Interviewer: What surface of the target, an N-acetyltransferase domain-containing protein, does the binder cover?

Designer: A helical patch with exposed phenylalanine and methionine side chains, flanked by acidic residues and a serine-containing loop. All structures and outcomes here are computed predictions, not measurements.

Interviewer: The target sequence is: MLNKIVPYEENYHDNLIDIWYKAVCHTHTFLTDEDIEFYHQMLQNGALNEVEIWLELNENKEPTGFIGLDGAKIEMLFVDPKYHGRGIGSRLIKHAEKLKGSNLQVDVNEQNDGAYTFYKRFGFVQIGRSELDSSGRPFPLLHLVIKS

The starting binder, a 78-residue minibinder, is: SERRRRKRKLARIGLEAIRPLPPEARRAFEAAIDEVMENEGYSKEQVKEKMRELRRKFPGVPERIFENMKLVLLLIRR

Co-folded model of the target and the binder:
């Protein structure tokens, strides 16, 4: 009724970067301040245009969370901490599943039990594991795919 | 122009990220940035090939550096 999931438009650029920043500062223990600043600069300089972005708007047409896709792979999923616990992440994934079908994939740090539990509850199953994360650090990644 | 200013900013960020590398590796990454900056038609596939080349030449460079540089080059070429 009140939720609208819309495709990215440039006028949402600053709002989405703000959501990303709040989310990573709130939850991430694996990123240094230097990492956060590097990715912040990449986002400010067009990184959102490198993925397919969908975002949810509240009733005041303000962004509350977004998902970034590269084909069937979830590359980004961020919810404004102010709106946690309202199902926004689940609705964004459901939208992505509608668009991409049963091949939807995501990588999750093995140590991030909360994210793993979230995706597993949604219906993702583990199909693999890498000892190093995408940056080559010793933080193993679990490779998940949606089970349909 | 706005586009040219954005590219220069991205190049600066890329140069800062490689500052800790040994001189030979630093020079190779700098040359890659210059190559993409100066080539209007640089493709995504050319960026990937450049990264494979650099990985072969400098196996001791942390993987994070290659992934970050790939992102910088992908944004510069736009």
């Amino acid at each position: 009724m009140l939720n609208k999931i819309v495709p990215y438009e440039e006028n949402y650029h600053d709002n989405l970067i703000d959501i990303w920043y709040k989310a990573v500062c709130h939850t991430h223990t694996f990123l240094t301040d230097e990492d956060i600043e590097f990715y912040h600069q990449m986002l400010q300089n067009g990184a959102l245009n490198e993925v397919e972005i969908w975002l949810e708007l509240n009733e005041n047409k303000e962004p509350t969370g977004f998902i970034g896709l590269d084909g069937a792979k979830i590359e980004m999923l961020f919810v404004d901490p102010k709106y946690h616990g309202r199902g926004i992440g689940s609705r964004l994934i459901k939208h992505a599943e509608k668009l991409k079908g049963s091949n939807l994939q995501v990588d999750v740090n093995e140590q991030n039990d909360g994210a793993y539990t979230f995706y597993k509850r949604f219906g993702f199953v583990q199909i693999g594991r890498s000892e190093l994360d995408s940056s080559g650090r010793p933080f193993p990644l679990l490779h998940l795919v949606i089970k349909s | 122009s706005e586009r040219r200013r954005r590219k220069r900013k991205l190049a600066r960020i890329g140069l800062e990220a490689i500052r800790p590398l040994p001189p030979e590796a630093r020079r190779a990454f700098e040359a890659a940035i210059d190559e993409v900056m100066e080539n209007e038609g640089y493709s995504k596939e050319q960026v990937k090939e450049k990264m494979r080349e650099l990985r072969r030449k400098f196996p001791g460079v942390p993987e994070r550096i290659f992934e970050n540089m790939k992102l910088v080059l992908l944004l510069i070429r736009r």

Each trial alters the working design, the best so far. Suppose we swap K9L/R64I/L75V into the binder. Is that an upgrade?

Designer: No, a large predicted downgrade, with no reliable docking pose. Binder R64, in helix 4, forms a salt bridge with target D35 and a backbone hydrogen bond with target S135. Isoleucine cannot make that bridge, though any of the three changes could be responsible.

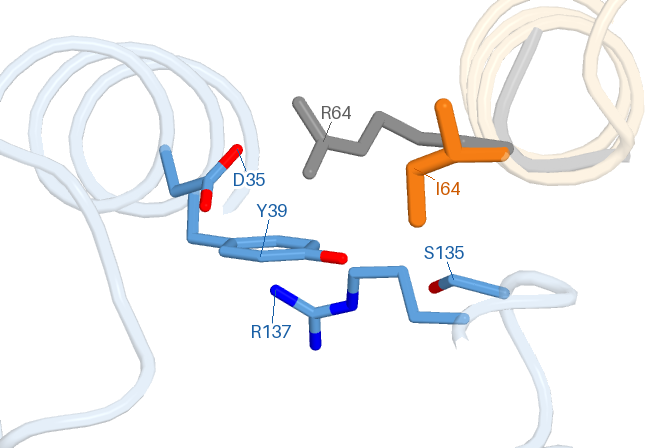
R64I laid onto the earlier pose near target D35 and S135, with the old side chain gray, the new one orange and target residues blue. The close-ups each come from a single predicted structure, whose polar contacts are dashed; only those that persist from model to model count as bonds in the text.

Interviewer: Is binding impaired by K9L/L10Y/L75K?

Designer: Yes, severely in the prediction, and again the pose is uncertain. Binder L10, in helix 1, and L75, in helix 4, both rest against target M42. A bulky ring and a charge may suit that oily surface poorly.

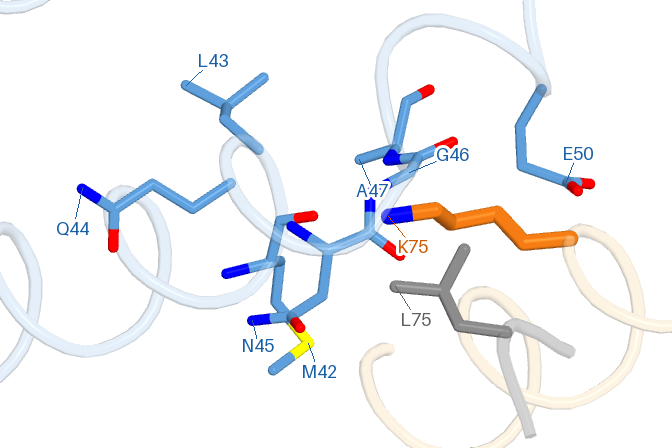
L75K laid onto the earlier pose near target M42, A47 and E50.

Interviewer: Is the interaction likely to be reinforced by L75V alone?

Designer: Yes, likely reinforced, and the change is kept. The leucine lies against target M42, G46, A47 and E50, while the valine meets N45 and A47. Binder K9 gains a hydrogen bond to target Q41, and binder R78 reaches target N49. The shorter side chain may let the helix settle closer. Valine by itself therefore doesn't explain the first trial.

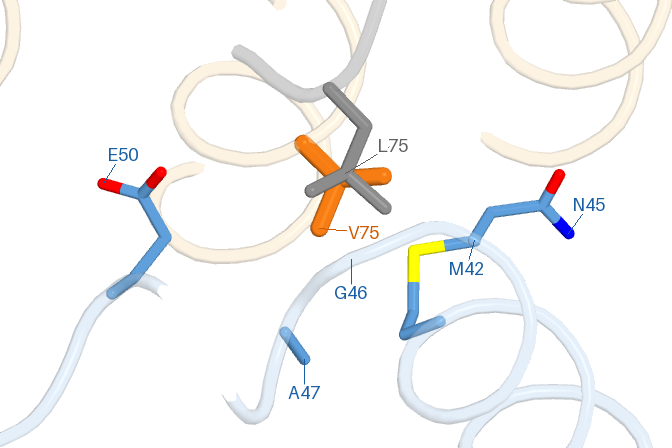
L75V beside target M42, N45 and A47.

Interviewer: If we try E40P/S43T/N68K, what do you anticipate?

Designer: A predicted improvement, so all three carry forward. In helix 4, binder N68 touches target F38 and hydrogen-bonds to Y39. Lysine lies against both rings and adds a salt bridge to target D35. That is a plausible cause, although the two loop changes, which make no steady target contact, could affect the fold.

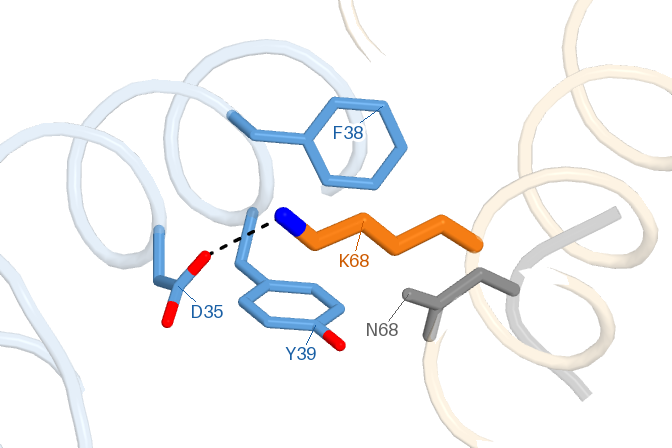
N68K with target D35, F38 and Y39.

Interviewer: Does K44E/R77Q/R78Q make the association less stable?

Designer: Yes, far less stable in the model, with no dependable pose. Binder K44, in helix 3, pairs with target D70, while R77 and R78 at the binder's tail pair with target E50. Removing three positive charges and adding a negative one probably spoils the match to this acidic edge.

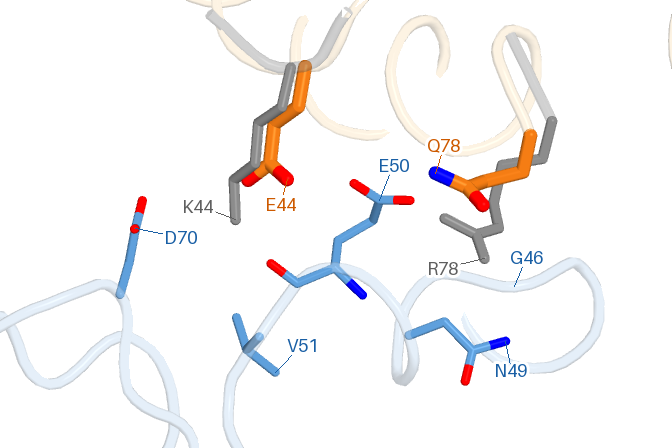
R78Q and K44E laid onto the earlier pose near target N49, E50 and D70.

Interviewer: Does the K9L/I13M/E63D variant enhance binding?

Designer: No, predicted binding is about unaltered, so the working design stays. Binder position 9 loses its hydrogen bond to target Q41, methionine at 13 adds target M42 to its F38 and Q41 contacts, and aspartate at 63 touches target L132. Gains and losses may cancel. With K9L tolerated here, R64I becomes the first trial's main suspect.

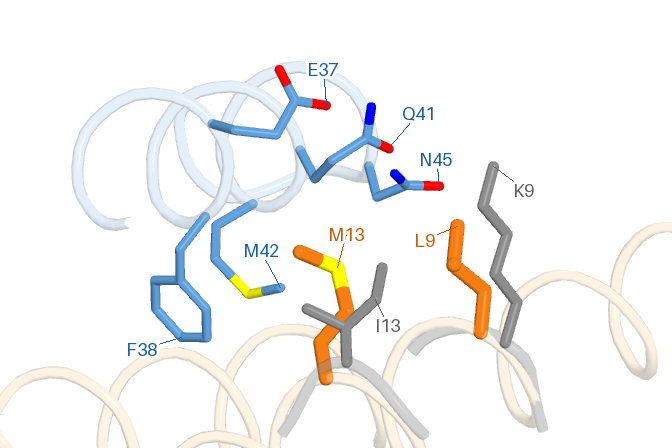
I13M and K9L near target F38, Q41 and M42.

Interviewer: Would swapping in A17L/N39D/R52E be an upgrade?

Designer: Yes, a predicted upgrade, and all three are kept. In helix 1, leucine at 17 reaches target F38, where alanine makes no steady contact. Binder E63 and R64 also engage target S135. Covering more of the aromatic ring may help, but the changes at 39 and 52, away from the target, could contribute too.

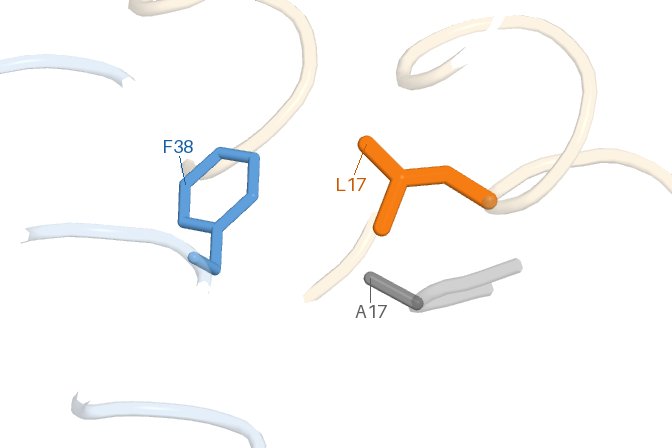
A17L beside target F38.

Interviewer: Does K9Y/L17F/R77Y impair binding?

Designer: Yes, the model has it badly impaired. Binder Y9 still hydrogen-bonds to target Q41, and F17 still touches target F38. Binder position 77 trades its salt bridge to target E50 for a hydrogen bond. The lost charge may matter, though so much survives that the contacts hardly explain the drop.

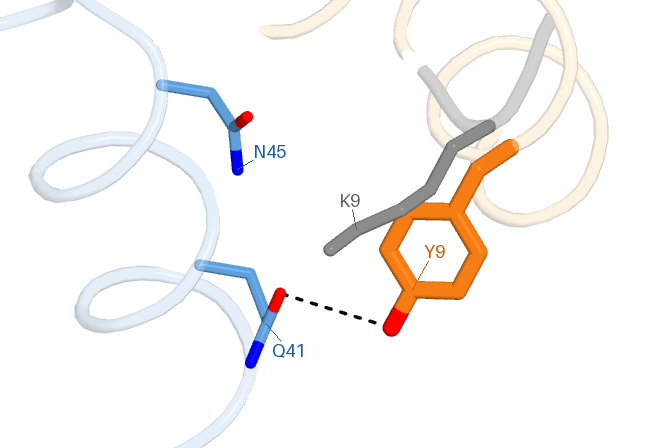
K9Y with target Q41 and N45.

Interviewer: Is L10P/I13D/L17F likely to reinforce the interaction?

Designer: No, it is likely undermined, and heavily. Binder L10 and I13 cover target F38, Q41, M42 and N45 between them. Their replacements lose those contacts and the pose shifts, although F17 still meets F38. Proline tends to break helices, and aspartate is costly to bury against nonpolar groups.

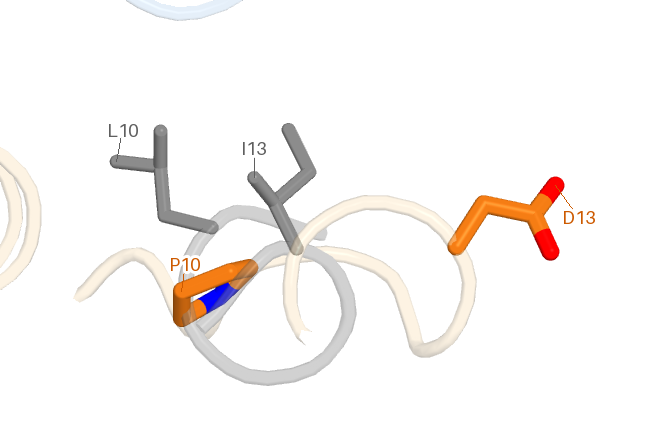
I13D and L10P, with the old binder laid onto the new pose and no target residue close enough to draw.

Interviewer: What would you expect from R8L?

Designer: Essentially no change in predicted binding, and it isn't kept. Binder position 8 is in helix 1, but neither side chain steadily touches the target.

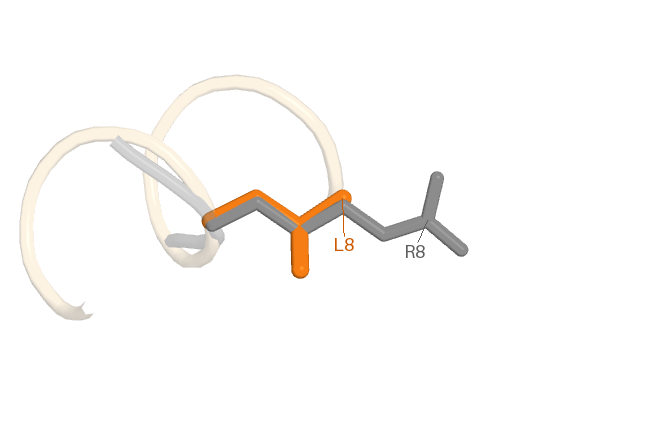
R8L, with no target residue close enough to draw.

Interviewer: Does L10Y/E63R/R77K destabilize the association?

Designer: Yes, it is predicted to be much less stable. All three binder positions keep their partners, and Y10 even adds a hydrogen bond to target N45. But binder R6 and K9 lose their hydrogen bonds, and I13 leaves target Q41. Tyrosine may displace helix 1, which would fit the earlier L10Y variant, though neither isolates it.

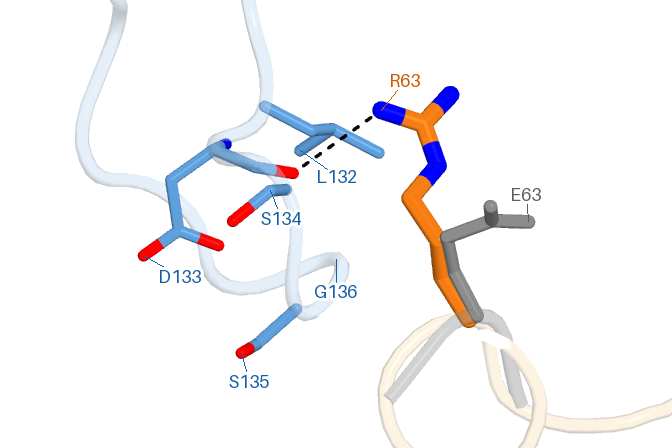
E63R near target S134, S135 and G136.

Interviewer: Is binding enhanced by K9E/E63V/L74I?

Designer: No, it is modelled as about the same, and the working design stands. In helix 4, binder V63 keeps the contacts with target S135 and G136, and I74 keeps target E50. Binder position 9 again gives up its hydrogen bond to target Q41, suggesting that bond is dispensable.

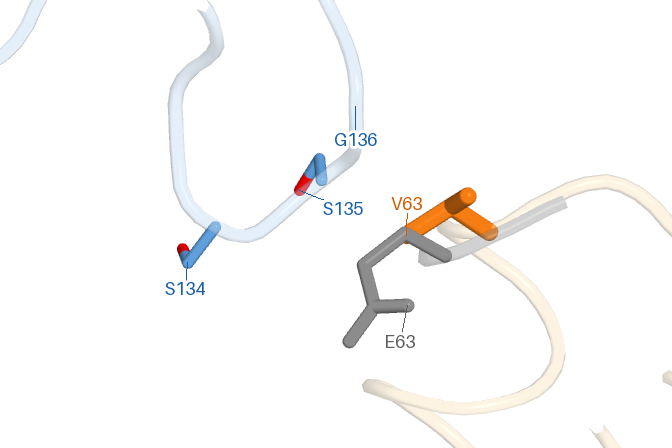
E63V near target S135 and G136.

Interviewer: Suppose we put in A11V/R12E/L74M. An upgrade?

Designer: Yes, a predicted upgrade, which becomes the working design. Binder positions 11 and 12, in helix 1, have no steady target contact, and M74 only grazes target E50, which leucine rests against. Binder V75 gains contact with target M42 and E50, while several hydrogen bonds disappear. The helices may sit differently, but the contacts offer no clear explanation.

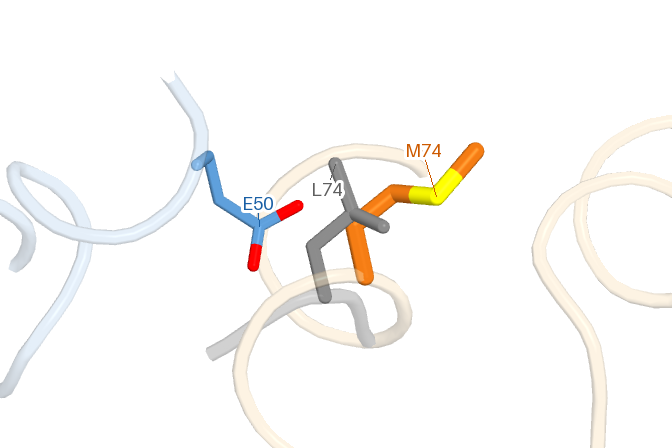
L74M beside target E50.

Interviewer: Is binding impaired by K44V/E63H/V75Y?

Designer: Yes, sharply, according to the prediction. Tyrosine at binder position 75 loses target G46, and binder R78 loses its backbone hydrogen bond to target N49. Binder H63 slips off target S135, and position 44 loses a faint touch on target E50. The ring at 75 may be too large, consistent with valine outperforming leucine.

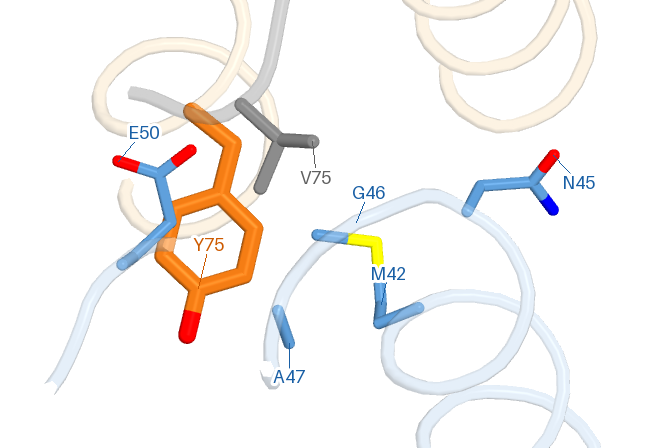
V75Y among target M42, G46, A47 and E50.

Interviewer: Is the interaction likely to be reinforced by L17H/E67D/M74A?

Designer: No, likely much weakened. Binder H17 touches target F38, which L17 no longer does steadily. In helix 4, D67 keeps target S134 and adds a hydrogen bond to the S135 backbone, and A74 meets target E50. However, binder V75 loses target M42 and E50. The contacts leave so large a decline mostly unexplained.

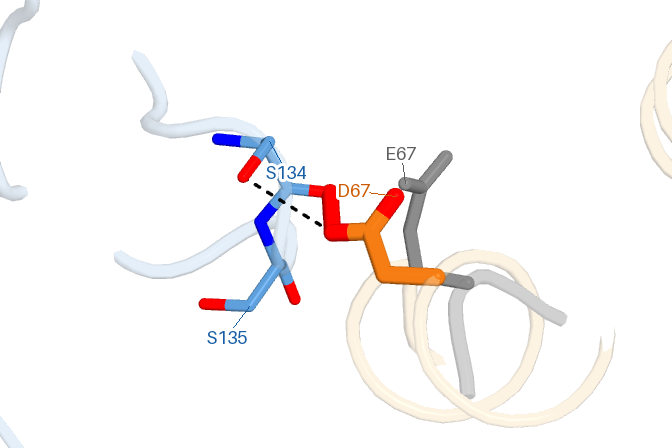
E67D with target S134 and S135.

Interviewer: And what do you anticipate from F29L/K68E/M74L?

Designer: A predicted decline. Binder position 68 still touches target F38, but its salt bridge to target D35 becomes a meeting of two negative charges. Repulsion is the likeliest cause, though L74 regains target E50 as V75 loses it, and F29L, in helix 2 away from the target, could disturb the fold.

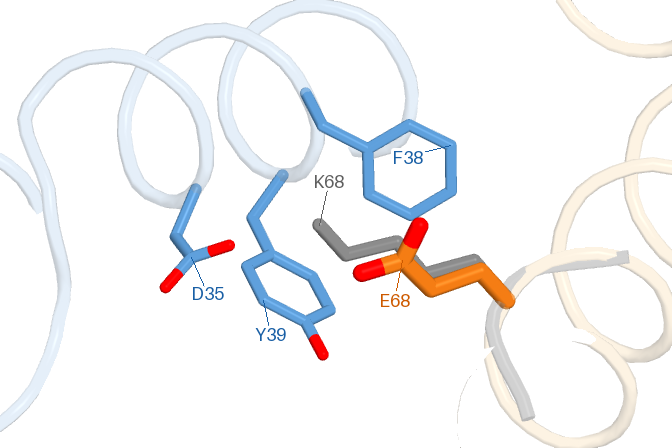
K68E with target D35, F38 and Y39.

Interviewer: Which design comes out best overall?

Designer: The one combining L75V, E40P/S43T/N68K, A17L/N39D/R52E and A11V/R12E/L74M. Its modelled interface is confident, and its predicted binding is far better than at the start. Its sequence is: SERRRRKRKLVEIGLELIRPLPPEARRAFEAAIDEVMEDPGYTKEQVKEKMEELRRKFPGVPERIFEKMKLVLMVIRR

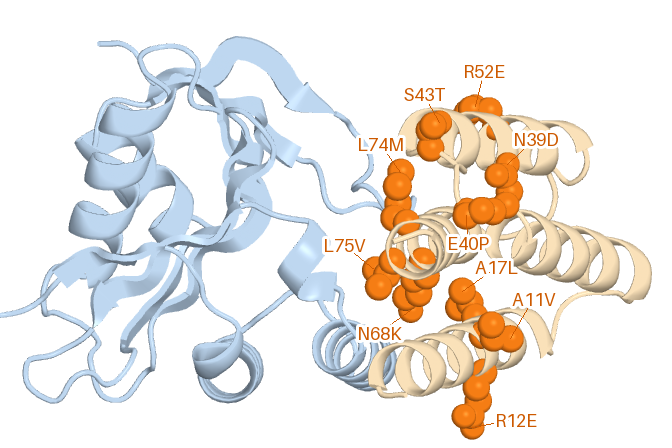
The final complex, with the target pale blue, the binder pale orange and side chains that differ from the start as orange spheres.

Interviewer: So what does this target want from a binder?

Designer: The predictions favor a nonpolar core over target F38 and M42, supplied by binder L10, I13, L71, V72 and V75. Position 75 does best with compact valine, the only gain traced to a single change.

Around that core, they favor positive charge facing the target's acids: binder K68 toward D35, and arginines at 77 and 78 near E50. Every variant replacing R77 fares much worse, though always alongside other changes. Binder E63, R64 and E67 cover the target's S134 to G136 loop, with R64 worth keeping. Binder positions 8, 9 and 74 appear to allow some variety.

The predictions argue against proline or charge in the core, large rings at binder positions 10, 17 and 75, and an acid facing target D35, although those warnings come from combined changes.